Target, a GNAT family N-acetyltransferase from Pseudomonadota: MTQAAFQLRAATGADLSAIAALSQLVWLHTYTPEGINADVADYVLQEFTTANTRQRFEDPNQHYLLAEADGKLIGYLLLQLNAACEADAGCSAEIARLYVIPQFAGKGAGRALLSKARRFLQSRGHHALWLTVYAGNQAAIGFYRHCGFTHTGDTFFQLGEQQHANLILQWRF

Starting minibinder, 80 residues: MSIVIRFDARDPRDRELFREVLDALREYAARNARRSGIERVLIFRKPDEIILAIQFRNSAEALRELRRLLDRFNVVLELR

The site centres on the target strand around D154, T155 and F156, which pairs with strand 2 of the binder through backbone hydrogen bonds. Binder side chains also reach the target's W130, I168, E94 and C85–A87 loop, while binder helix 1 rests against F156 and F157. All structures and binding effects here are predicted by computation, not measured in a laboratory.

Each mutant is compared with the reference, the best design up to that point.

## Mutant 1: R26A+L42M

R26A+L42M in the binder weakens predicted binding. In helix 1, R26 packs against the target's F156, which the short alanine only grazes. On strand 2, M42 keeps leucine's contacts with W130, T155 and I168, while binder R6 loses its salt bridge to E86. Lost packing is a plausible cause, but the substitutions cannot be separated.

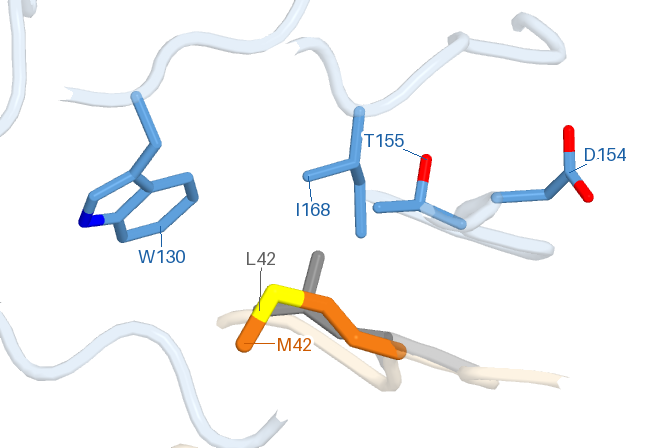
L42M near W130, T155 and I168, with the old side chain gray, the new one orange and target residues blue. Here and below, any dashes link polar atoms that lie close in one sampled model; the text counts only contacts that most of the models share.

## Mutant 2: E39F+R40H+I43M

If E39F+R40H+I43M is introduced, the prediction is impaired binding. On strand 2, position 39 loses its backbone hydrogen bond to the target's L159, and H40 packs on F157 in place of arginine's salt bridge to E94. M43 adds packing on D154 and T155, which apparently does not compensate.

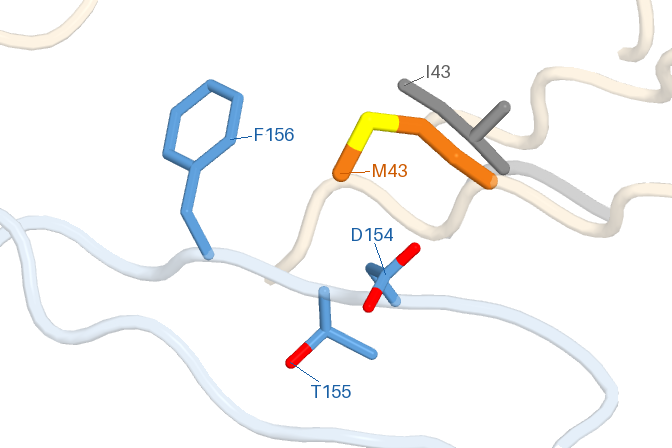
I43M beside the target's D154, T155 and F156.

## Mutant 3: F44W

Applied to the reference, F44W strongly favors binding in the model. Tryptophan keeps this strand 2 position's contacts with the target's C85, E86, A87 and I168, and also reaches T152. Its larger ring probably fills the space between loop and strand more completely. Binder R26 also gains hydrogen bonds to Q163. This mutant becomes the reference.

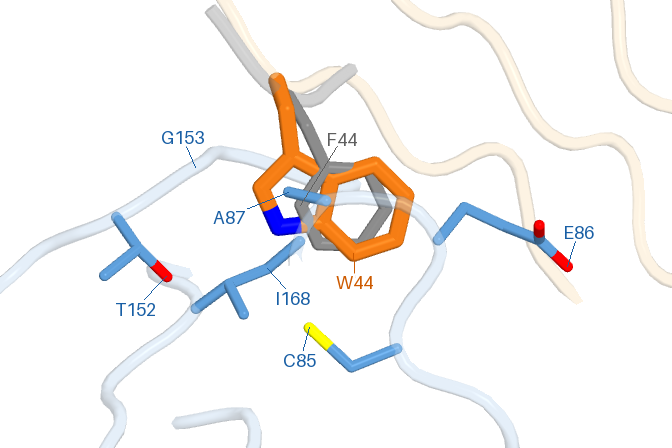
F44W among the target's C85, E86, A87, T152 and I168.

## Mutant 4: L42N

L42N appears, by computation, to impair binding. Leucine packs on the target's W130, T155 and I168; asparagine hydrogen-bonds to T155 but keeps only the packing on I168. A polar amide seems a poor exchange for a hydrophobic side chain on this largely nonpolar patch.

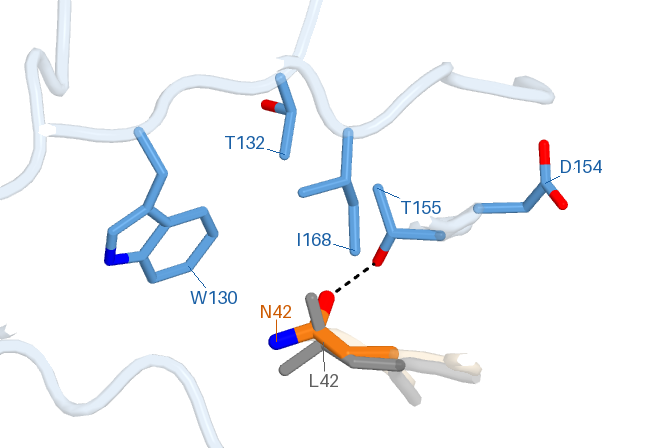
L42N near the target's W130, T155 and I168.

## Mutant 5: L22D+A29V

The L22D+A29V variant looks like a better binder than the reference in the prediction. Both positions lie in helix 1. L22 only brushes the target's F156, and D22 makes no lasting contact. V29, however, packs on F156 and Q158, where alanine had little reach. That packing may explain the gain, although neither substitution is tested alone. Both are carried forward.

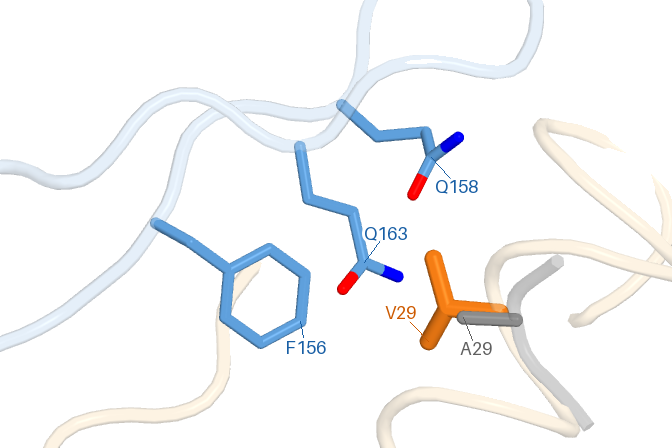
A29V beside the target's F156, Q158 and Q163.

## Mutant 6: R40N

Bearing R40N, the binder is predicted to bind far less strongly. The long, positive arginine forms a salt bridge with the target's E94, whereas the short, neutral asparagine merely skims T155, F156 and F157. Binder V29 also loses its packing on F156. The charge pair appears to be an important anchor.

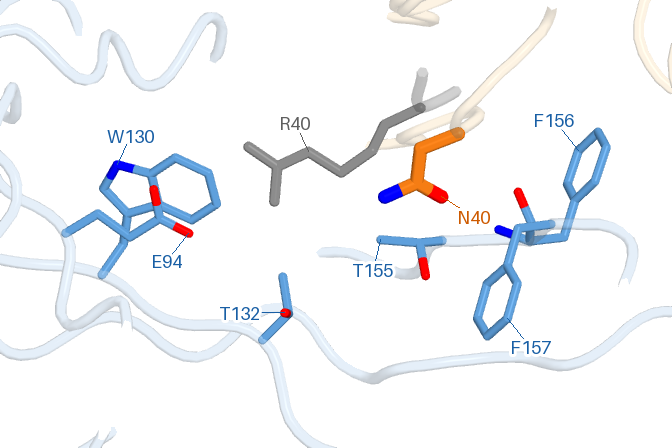
R40N with the target's E94, T155, F156 and F157.

## Mutant 7: S59D

S59D in the binder leaves predicted binding essentially as it is. Neither serine nor aspartate makes steady contact with the target from this loop, so the added charge has no evident partner. S59 stays.

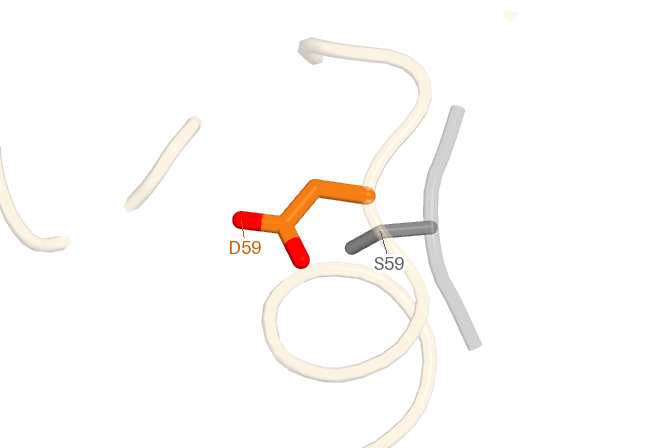
S59D, with no target residue close enough to be drawn.

## Mutant 8: V29L

If V29L is introduced, no real change in binding is expected. Leucine keeps valine's packing on the target's F156 but not on Q158, and binder W44 picks up G153. Either branched hydrophobic side chain seems adequate against the phenyl ring, and V29 is retained.

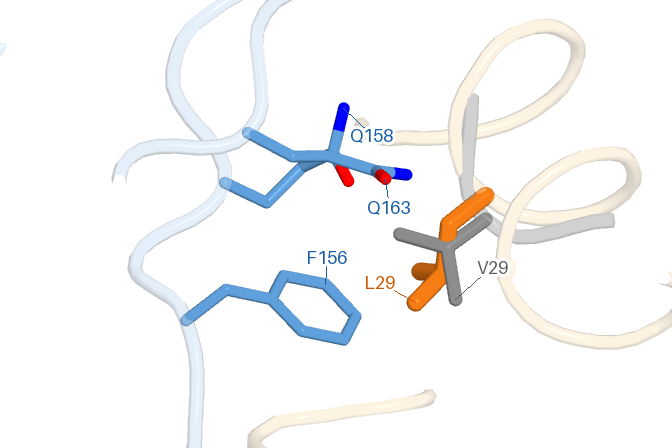
V29L beside the target's F156, Q158 and Q163.

## Mutant 9: W44F

Applied to the reference, W44F disfavors modelled binding. Phenylalanine still packs on the target's C85–A87 loop and I168 but falls short of T152. This reversal of mutant 3 supports the inference that the larger ring is useful in this setting.

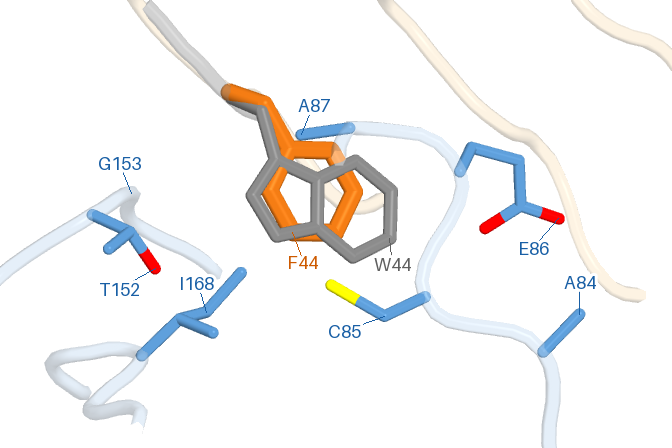
W44F between the target's A84–A87 loop and T152, G153 and I168.

## Mutant 10: V4I+R45Y+A53S

V4I+R45Y+A53S appears to improve binding in the model. On strand 2, Y45 keeps arginine's backbone hydrogen bond to the target's T152, and adds packing on G153 and D154 and a hydrogen bond to D154. In strand 1, I4 packs on E86 as valine does; in strand 3, S53 remains as marginal to E86 as alanine. The target's W130 now contacts W44 instead of L42. Tyrosine offers the most visible explanation, but its share is not isolated. All three substitutions enter the reference.

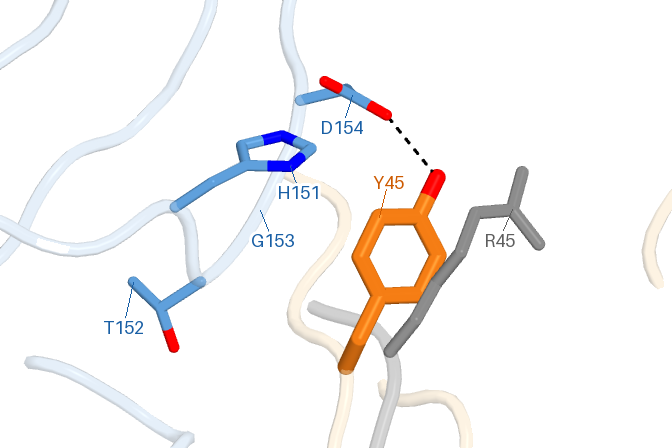
R45Y along the target's H151, T152, G153 and D154.

## Mutant 11: R40H+I43L

The R40H+I43L variant is predicted to be a much worse binder than the reference. Histidine, shorter and mostly uncharged, again settles on the target's F157 without bridging to E94. L43 preserves the backbone hydrogen bond to D154 and adds packing there. Given the result for R40N, the missing salt bridge is the likelier cause.

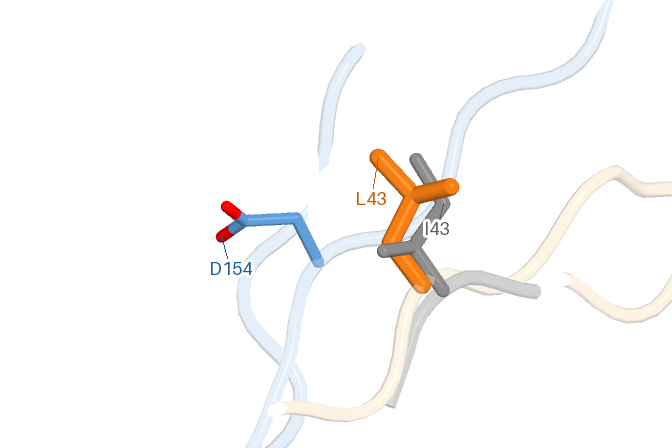
I43L next to the target's D154.

## Mutant 12: A30N

Bearing A30N, the binder is expected to bind with about the same strength. In helix 1, alanine is barely within reach of the target's Q158 and Q163, and asparagine forms a hydrogen bond to Q158. That bond may only replace ones the amides would make with water. A30 stays.

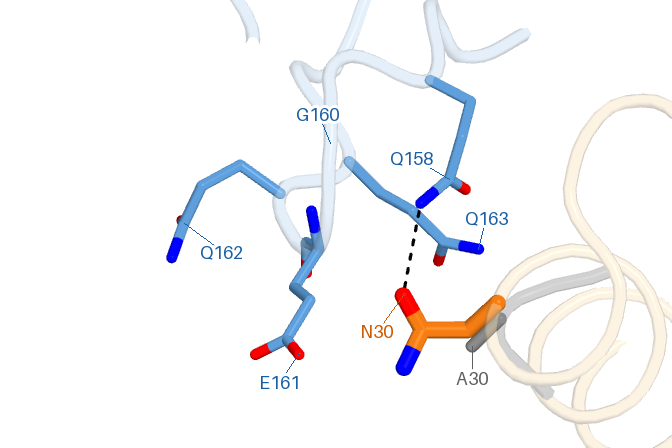
A30N near the target's Q158 and Q163.

## Mutant 13: R26F+R34K

R26F+R34K in the binder greatly weakens predicted binding. Like arginine, F26 packs on the target's F156 and Q163 and keeps a backbone hydrogen bond with Q163. At loop position 34, lysine and arginine both scarcely meet Q46. The contacts do not explain the loss.

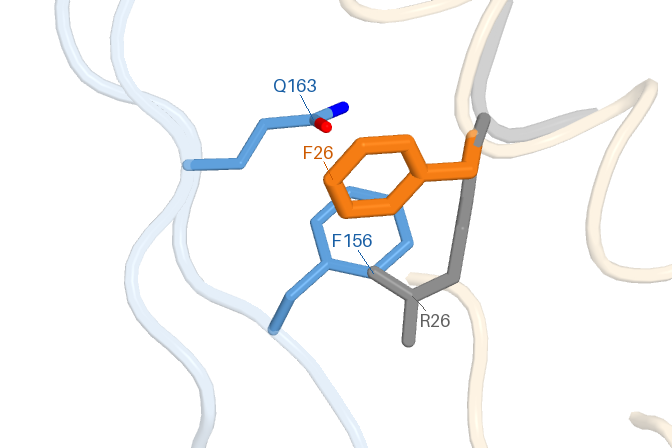
R26F against the target's F156 and Q163.

## Mutant 14: E27R+L79E

If E27R+L79E is introduced, the computed verdict is little or no change in binding. Position 27 in helix 1 reverses its charge and position 79 in strand 4 gains one, but neither engages the target before or after. The pair is not kept.

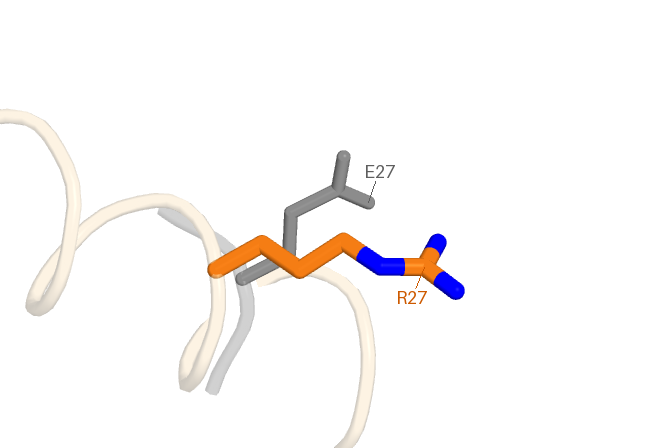
E27R, with no target residue near enough to be shown.

## Mutant 15: W44F

Applied to the present reference, W44F is roughly binding-neutral in the prediction. Phenylalanine gives up the target's T152 and W130, while binder R34 gains a hydrogen bond to Q46. The contrast with mutant 9 suggests that tryptophan's advantage depends on context; the substitutions of mutant 10, perhaps neighbouring Y45, may make it less necessary. W44 is retained.

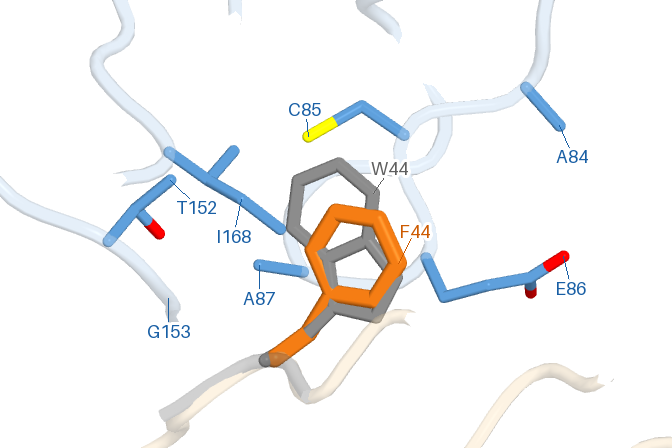
W44F near the target's C85, E86, A87, T152 and I168.

## Mutant 16: I43V

I43V appears to have no appreciable effect on modelled binding. This position holds the target's D154 through a backbone hydrogen bond, which valine, also β-branched and suited to a strand, preserves. I43 stays.

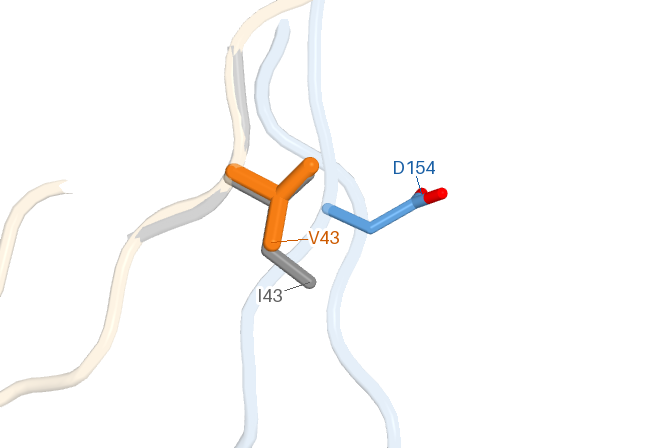
I43V next to the target's D154.

## Mutant 17: L42N+I43T+I51M

The L42N+I43T+I51M variant looks, in the model, like a far worse binder than the reference. N42 trades packing on the target's T155 and I168 for hydrogen bonds to E86 and T155. T43 keeps the backbone bond to D154, and M51 in strand 3 adds A87 to its contact with E86. Binder R40 also loses its salt bridge to E94. The lost packing and charge pair echo mutants 4 and 6, and both may contribute.

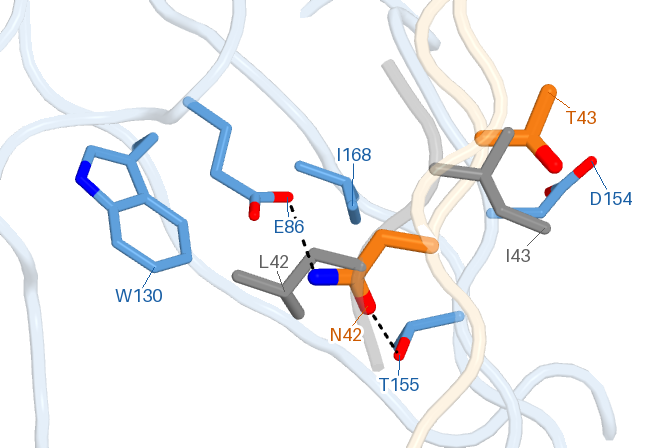
L42N and I43T near the target's E86, W130, D154, T155 and I168.

## The final design

The best design is mutant 10, which carries V4I+L22D+A29V+F44W+R45Y+A53S relative to the start. It is predicted to bind far better than the starting binder, with a confidently modelled interface.

Final sequence: MSIIIRFDARDPRDRELFREVDDALREYVARNARRSGIERVLIWYKPDEIILSIQFRNSAEALRELRRLLDRFNVVLELR

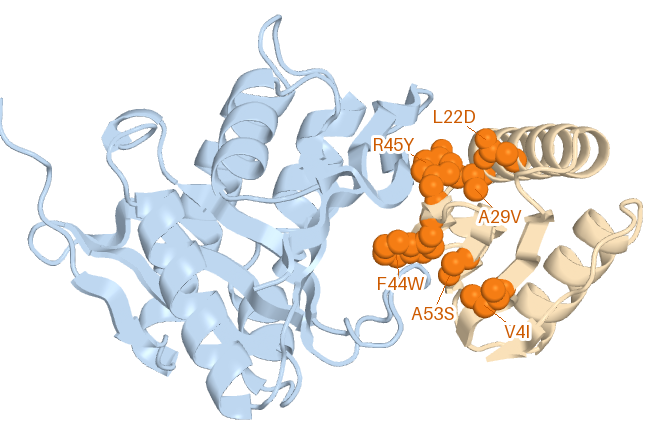
The final complex, with the target pale blue, the binder pale orange and side chains that differ from the start as orange spheres.

The predictions favor a binder strand paired with the target's T152–T155 stretch and anchored by its side chains. Position 40 calls for arginine to reach E94, and position 42 for a hydrophobic residue, best supported as leucine, against T155 and I168. Position 43 works mainly through its backbone and accepts isoleucine or valine. Position 44 suits a large aromatic between the C85–A87 loop and I168, with tryptophan better than or comparable to phenylalanine depending on context. Tyrosine at 45 fits along G153 and D154, though its benefit is seen only in combination.

From helix 1, the models favor covering the target's F156 with valine or leucine at 29. R26 is best kept, since both mutants replacing it fare worse, albeit alongside other substitutions. What the predictions discourage is a short or neutral residue at 40 and a polar amide at 42. Extra hydrogen bonds bought at the cost of packing, and charge changes away from the interface, bring no predicted gain.